# Reading the interface between a minibinder and a germin-like protein

The most distinctive residue at this site on the germin-like protein is a loop proline, the second of a consecutive pair, which the 71-residue starting binder surrounds with methionines and aromatic rings. Beside that loop, the target's strands present valines and phenylalanines.

Target sequence: MWNKLILLNVVALTFNYIALAYEPSPLQDFCVADPNSSVKVNGVTCKNPMQVQAEDFFFSGLHLRGNTSNQLGSKVTPVFATQLPGLNTLGISMVRIDYAPWGLNPPHTHPRATEILTVLEGTLQVGFVTSNPDNRFITKVLQKGDVFVFPVGLVHFQRNVGNGNAVLLLLH

Starting binder: EDFERFPAGPGEKEEIAQAMVKMAKVDPEFAKSFIKALKYYLKKMEESGSDKRPYGMTKEELKELIKKLEQ

Here is the predicted structure of the unmutated complex.
């Protein structure tokens, strides 16, 4: 009788422990990035949700100019999950890009991002190339307050064509 | 010096190269600007023996791209 009660308690505790270890992450409002956490969502480590705070969703300093003293004449200031842990799993990001005169953000792709930008300062040429078979080069010169879209998966660039500094804000 | 400014996903190397050639044909001022940057990074790869690869390209692939852009 005693051994059966002990065994039942061990089995119950083992099931509860296994269930906690295999608990699928619930559909959840967020997964704050935390490399030290044992909690995972889709293989990504999350901060304990009961310990999440406002600071986990906050970033400051995006008004600060990037240092464009480099060969491209441009500097990316990212706001990704590495800078703003609350962005993890949410599918959005933001960057500031500073351009010296003649500064370039060279042709590149992001496999999963449609991007929208606005010019905060100066004059920027932007453009992209459409998919095969047409391969059209679509370009525009933008001024402060203009908005432009880069469709997902297309090769695109930006270049400062003005006489002064330029700045854009880009969202994914 | 900042090779991370030239990202490409897996298998996108050829797509990026063809798009650049197209851009250079249509916009010669873009081509000058970009060729200068690529030549600088190619020189750095040759001098330092760096294993970093702009767009995932080897030195030989970059040389071929630059030649196409200059045409």
């Amino acid at each position: 009788m005693w051994n059966k009660l002990i065994l039942l308690n061990v089995v119950a505790l083992t099931f509860n422990y296994i269930a906690l270890a295999y608990e699928p992450s619930p559909l959840q409002d967020f997964c704050v990035a935390d490399p030290n956490s044992s909690v995972k969502v889709n293989g990504v480590t999350c901060k304990n949700p009961m310990q999440v705070q406002a600071e986990d969703f906050f970033f400051s300093g995006l008004h600060l100019r990037g240092n464009t003293s480099n060969q491209l004449g441009s500097k990316v200031t990212p706001v990704f999950a590495t800078q703003l842990p609350g962005l993890n799993t949410l599918g959005i990001s933001m960057v500031r890009i500073d351009y010296a005169p003649w500064g370039l953000n060279p042709p590149h792709t992001h496999p999963r991002a449609t991007e929208i930008l606005t010019v905060l300062e100066g004059t920027l040429q932007v453009g992209f190339v459409t998919s095969n078979p047409d391969n059209r080069f679509i370009t525009k010169v933008l001024q402060k307050g203009d908005v432009f879209v880069f469709p997902v998966g297309l090769v695109h660039f930006q270049r400062n064509v003005g006489n002064g500094n330029a700045v854009l804000l880009l969202l994914h | 010096e900042d090779f991370e400014r030239f990202p490409a996903g897996p298998g996108e190397k050829e797509e990026i190269a063809q798009a650049m050639v197209k851009m250079a044909k249509v916009d010669p001022e873009f081509a000058k600007s970009f060729i200068k940057a690529l030549k600088y990074y190619l020189k750095k790869m040759e001098e330092s023996g760096s294993d970093k690869r702009p767009y995932g390209m080897t030195k030989e692939e970059l040389k071929e791209l630059i030649k196409k852009l200059e045409q």

All structures and binding outcomes here come from a prediction model, not from measurement.

That proline is target P107. Every target residue mentioned is numbered 70 or above, and every binder residue 55 or below. Each candidate is made from, and compared with, the incumbent, meaning the best design so far.

## Candidate 1: S33W, Y41Q, Y55L

In the binder's second helix, S33 grazes target L104 and R159, and Y41 rests on Q71. Loop residue Y55 lies against P107 and hydrogen-bonds to its backbone.

Computed binding goes down sharply, and the changes are dropped. The model cannot place this binder reliably. Crowding by tryptophan or the loss of either tyrosine could be responsible.

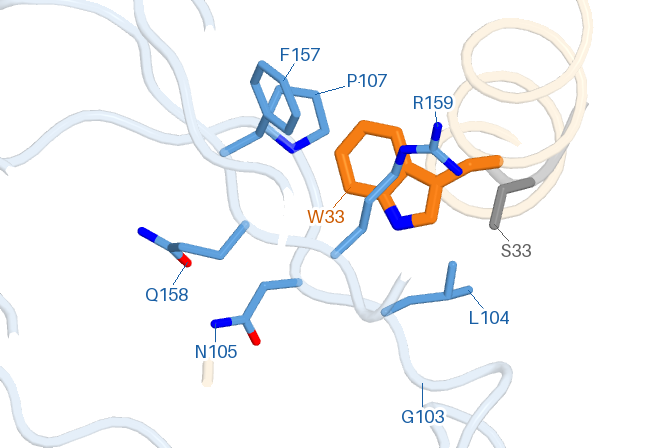
S33W, with the old side chain gray, the new one orange, and target residues including L104, F157 and R159 blue. In every panel, a dashed line is a polar contact in that particular model; the discussion ignores those that don't recur across predictions.

## Candidate 2: R5F, E12W, F34L

Binder R5, in the N-terminal loop, touches target L72 and hydrogen-bonds to S74 and N105. E12 in the first helix hydrogen-bonds to T109, while F34 in the second covers L104, P106 and P107.

This candidate is predicted to bind more weakly, so the incumbent stays. F5 has no lasting contact, W12 leans on T109, and L34 keeps only P107. The binder shifts, bringing Y40 onto L72 but detaching F6 and P7. Losing the arginine's hydrogen bonds may loosen that loop.

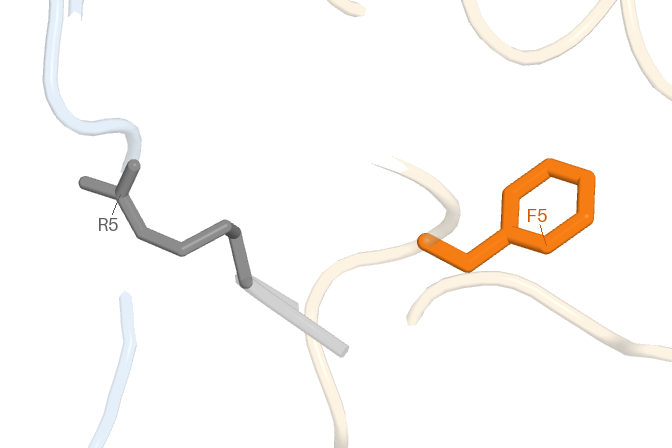
R5F, with the old binder superimposed on the new pose and no target residue near enough to draw.

## Candidate 3: R5L, G9A, V26L

Leucine replaces both the hydrogen-bonding R5 and the first helix's V26, which touches target F137. Loop residue G9 has no persistent partner.

The set is computed to be unfavorable and is discarded. No dependable pose emerges to explain why, though leucine cannot make arginine's side-chain hydrogen bonds, and alanine may restrict the loop.

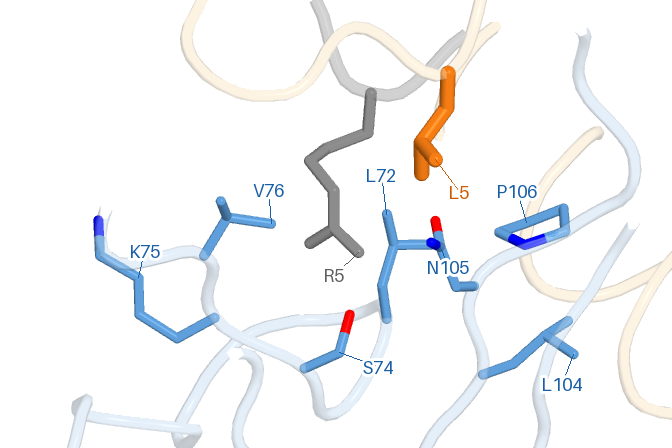
R5L beside target L72, S74, V76 and N105.

## Candidate 4: Y55T

This change acts only on the binder tyrosine that contacts target P107 and bonds to its backbone.

By the model, the candidate is less likely to bind, so Y55 stays. Its placement is uncertain, but threonine is probably too short to do the tyrosine's job, as leucine may be in candidate 1.

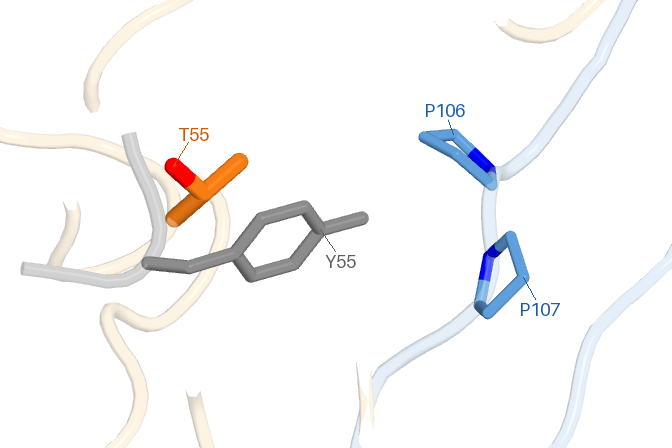
Y55T next to target P106 and P107.

## Candidate 5: R5P, E12N, V26E

In the incumbent, R5 hydrogen-bonds to target S74 and N105, E12 bonds to T109, and V26 sits against F137.

Computed binding is about level, and the incumbent stands. P5 and N12 make no stable contacts, while E26 still meets F137. The binder moves, releasing F6 and P7 but setting A37 and Y41 on P106, which may offset the losses.

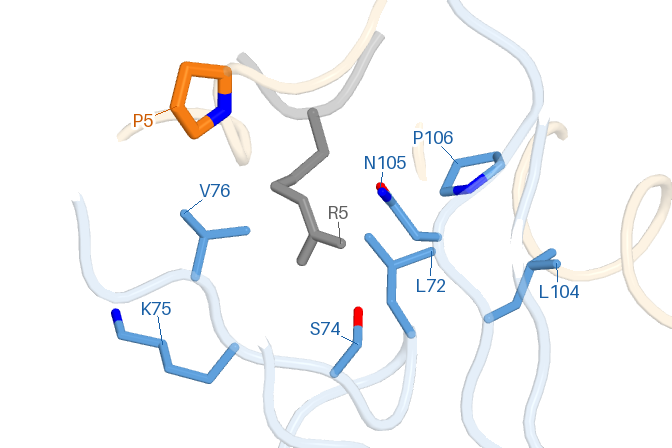
R5P near target L72, S74 and N105.

## Candidate 6: F34I

The ring of binder F34 spans target L104, P106 and P107. Isoleucine is smaller and branches close to the backbone.

The candidate is predicted to bind far more tightly and becomes the incumbent. I34 touches only P107, so added contact at this position is not the explanation. Perhaps it lets the helix seat more comfortably against the prolines. Leucine here, in candidate 2, comes with other changes and offers no clean comparison.

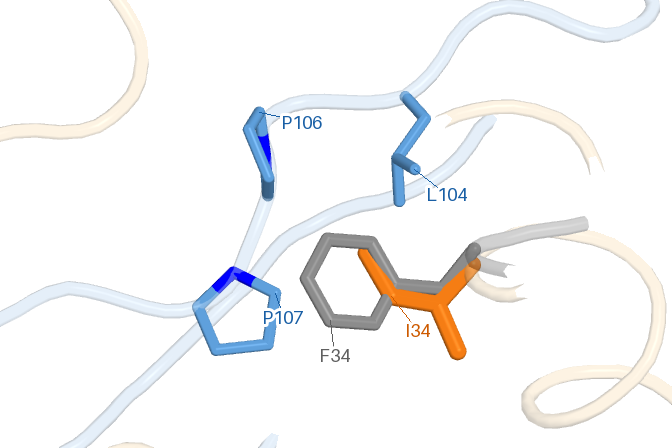
F34I against target L104, P106 and P107.

## Candidate 7: R5W, F30Y, Y40L

Binder R5 now touches target V76 as well as its earlier partners. On the second helix, F30 contacts P107 and F157, and Y40 contacts Q71.

The model makes this combination much less likely to bind, and it is set aside. It has no trustworthy pose. Lost hydrogen bonds at position 5 and a hydroxyl forced into a nonpolar patch at 30 are both plausible causes.

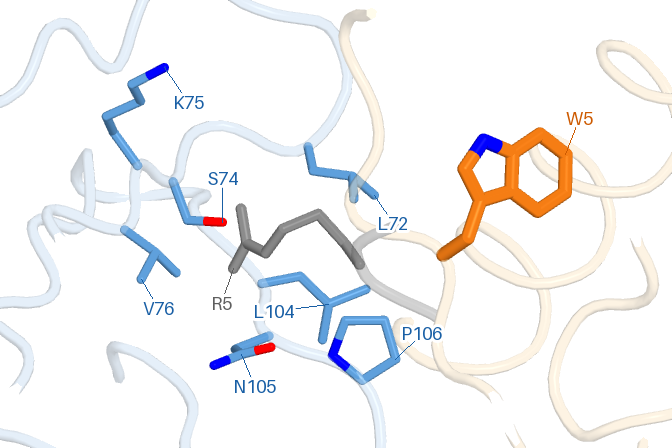
R5W among target L72, S74, V76 and N105.

## Candidate 8: R5Q

Here R5 changes alone, exchanging the side chain that bonds to target S74 and N105 for a shorter, neutral one.

Computed binding goes down, so arginine remains. Q5 touches V76 and bonds to its backbone. Binder F6 gains N105 and H108, and I16 gains H108, but P7 leaves H108 and I34 leaves P107. The rearranged contacts apparently fail to repay those lost.

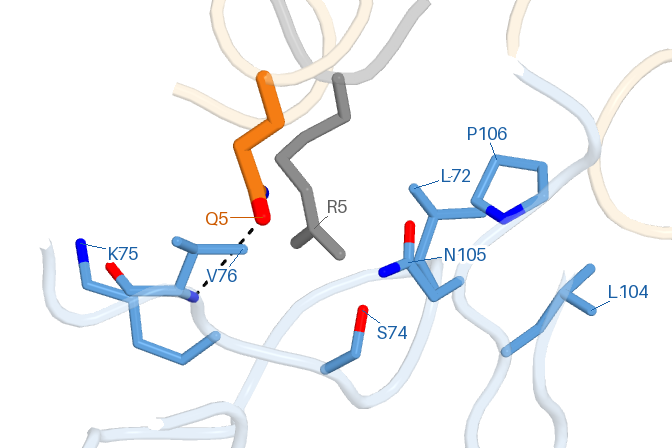
R5Q with target S74, V76 and N105.

## Candidate 9: F30L

Binder F30, early in the second helix, lies against target P107 and F157.

Leucine is computed to be favorable and is carried forward. L30 keeps F157 and trades P107 for F137. Elsewhere, K36 reaches W102 and F6 reaches H108, while R5 and F6 leave L72 and R5 stops packing against S74. A compact aliphatic side chain may fit the two target rings better.

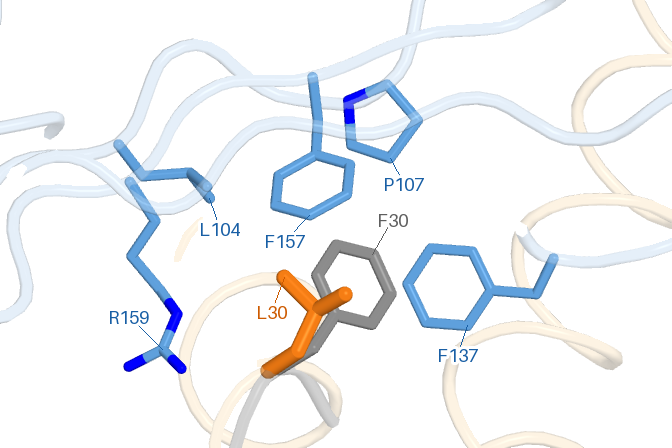
L30 replacing F30 (F30L) near target P107, F137 and F157.

## Candidate 10: F6Y, E15K, Y41F

Binder loop residue F6 contacts target P106 and H108. E15 in the first helix rests on V155, and Y41 now sits on L72.

Computed binding goes up, and all three changes join the incumbent. Y6 adds L72 and a hydrogen bond to N105, K15 adds a bond to the G153 backbone, and F41 adds P106. Y40 and Y55 also gain packing, although R5 loses its bonds to S74. The new hydrogen bonds may help, but no single change can take the credit.

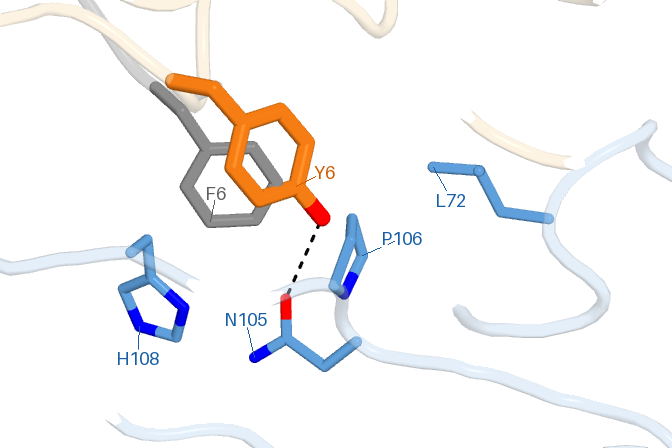
F6Y amid target L72, N105, P106 and H108.

## Candidate 11: A37V

The methyl group of A37, on the binder's second helix, meets target P106.

Predicted binding hardly moves, and alanine is retained. V37 reaches L72 and L104 as well, but S33 loses L104 and F41 loses P106. Valine seems to take over surface its neighbors already cover.

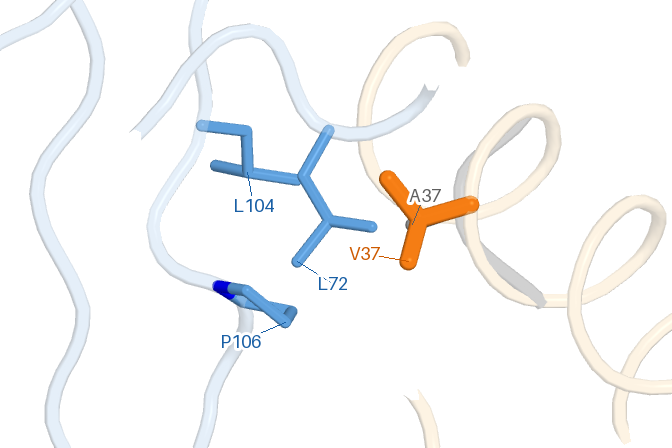
A37V facing target L72, L104 and P106.

## Candidate 12: E12S, K15W, I34V

Binder E12 lies against target T109, K15 bonds to G153 and touches V155, and I34 sits on P107.

Together these changes are computed to be unfavorable, and none is kept. S12 only brushes T109. W15 spreads over V129, T130, S131 and V155 without the G153 bond. V34 holds P107, but Y55 loses its packing there, while R5 gains V76. The losses may outweigh tryptophan's wider coverage, though the changes cannot be separated.

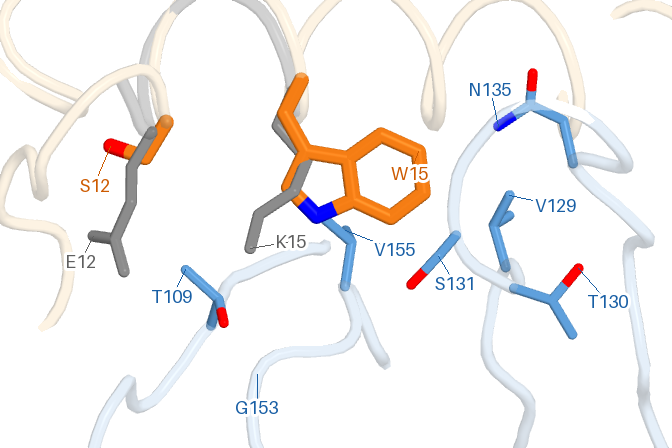
K15W and E12S with target T109, V129, G153 and V155.

## Candidate 13: E29Y

E29, on the binder's second helix, makes only glancing contact with target R159.

By the model, binding is about as likely as before, so the incumbent holds. Y29 is just as marginal, suggesting that the opposite charges contribute little here.

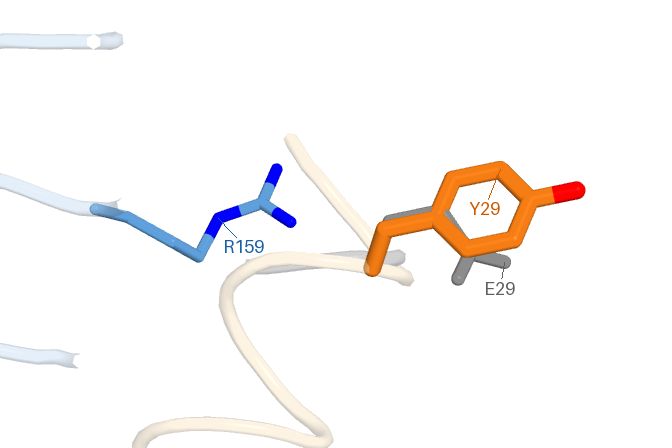
E29Y beside target R159.

## Candidate 14: D2N

Near the binder's N-terminus, D2 touches target L72. Asparagine keeps its shape without the charge.

The change is computed to be roughly neutral and is not adopted. N2 still touches L72, a contact that presumably needs no charge.

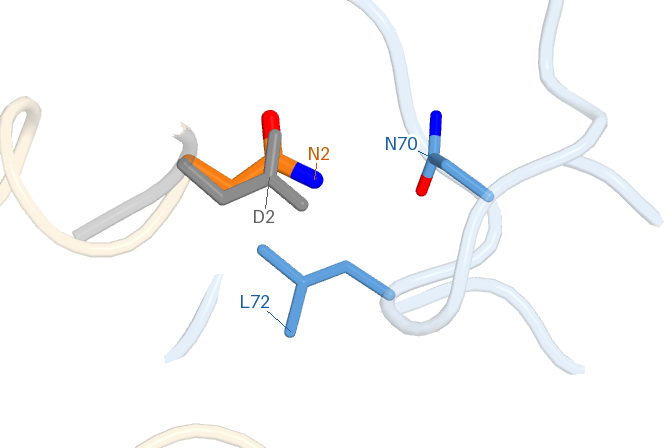
D2N near target N70 and L72.

## Candidate 15: K15Y

Binder K15 rests on target V155 and hydrogen-bonds to the backbone of G153.

The candidate is predicted to bind about as tightly as the incumbent, which stays. Y15 bonds to the backbones of V129 and V155 and contacts T130, S131, L154 and V155, while E12 regains its T109 bond. The contacts do not explain why this brings no gain.

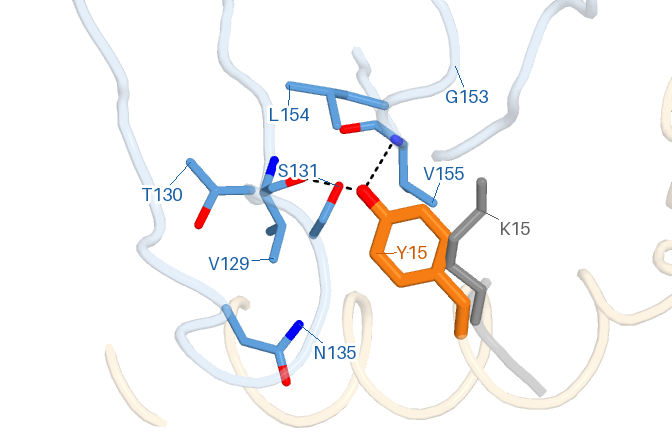
K15Y alongside target V129, S131, G153 and V155.

## What this target wants from a binder

The best design is candidate 10, which carries F6Y, E15K, F30L, F34I and Y41F. It is predicted to bind far more tightly than the start, with a confidently modelled interface.

Final binder: EDFERYPAGPGEKEKIAQAMVKMAKVDPELAKSIIKALKYFLKKMEESGSDKRPYGMTKEELKELIKKLEQ

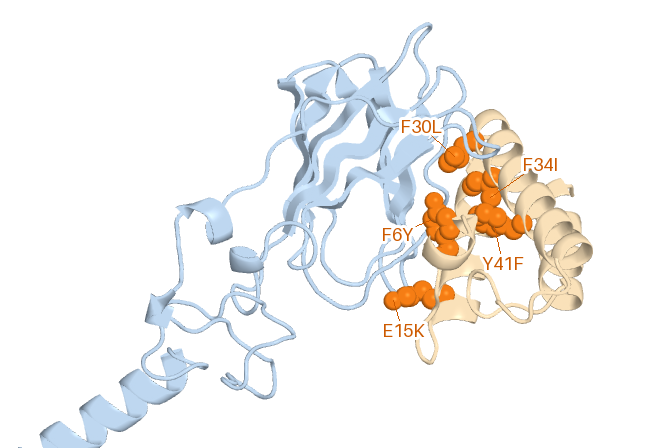
The final complex, with the target pale blue, the binder pale orange, and side chains that differ from the start as orange spheres.

The predictions favor nonpolar cover for the target's proline pair: binder M20, M23, I34 and Y55 on P107, and Y6, A37 and F41 on P106. Binder A19, M23, V26 and L30 extend that surface over target V129, F137, V155 and F157. The clearest preferences are for isoleucine at 34 and leucine at 30 over phenylalanine, each shown by a single change.

Around this core, the predictions favor side chains that can reach hydrogen-bond partners: Y55 to the P107 backbone, Y6 to N105 and K15 to the G153 backbone. The last two arrive together with F41, and tyrosine serves about equally at 15. Binder D27 bonds to Q125 but is never varied.

They argue against shortening Y55 and for care with R5, whose replacement usually accompanies weaker predicted binding even though it is not a main contact in the final design. Extra contacts at 15 or 37, and removing the charge at 2 or 29, bring no computed benefit.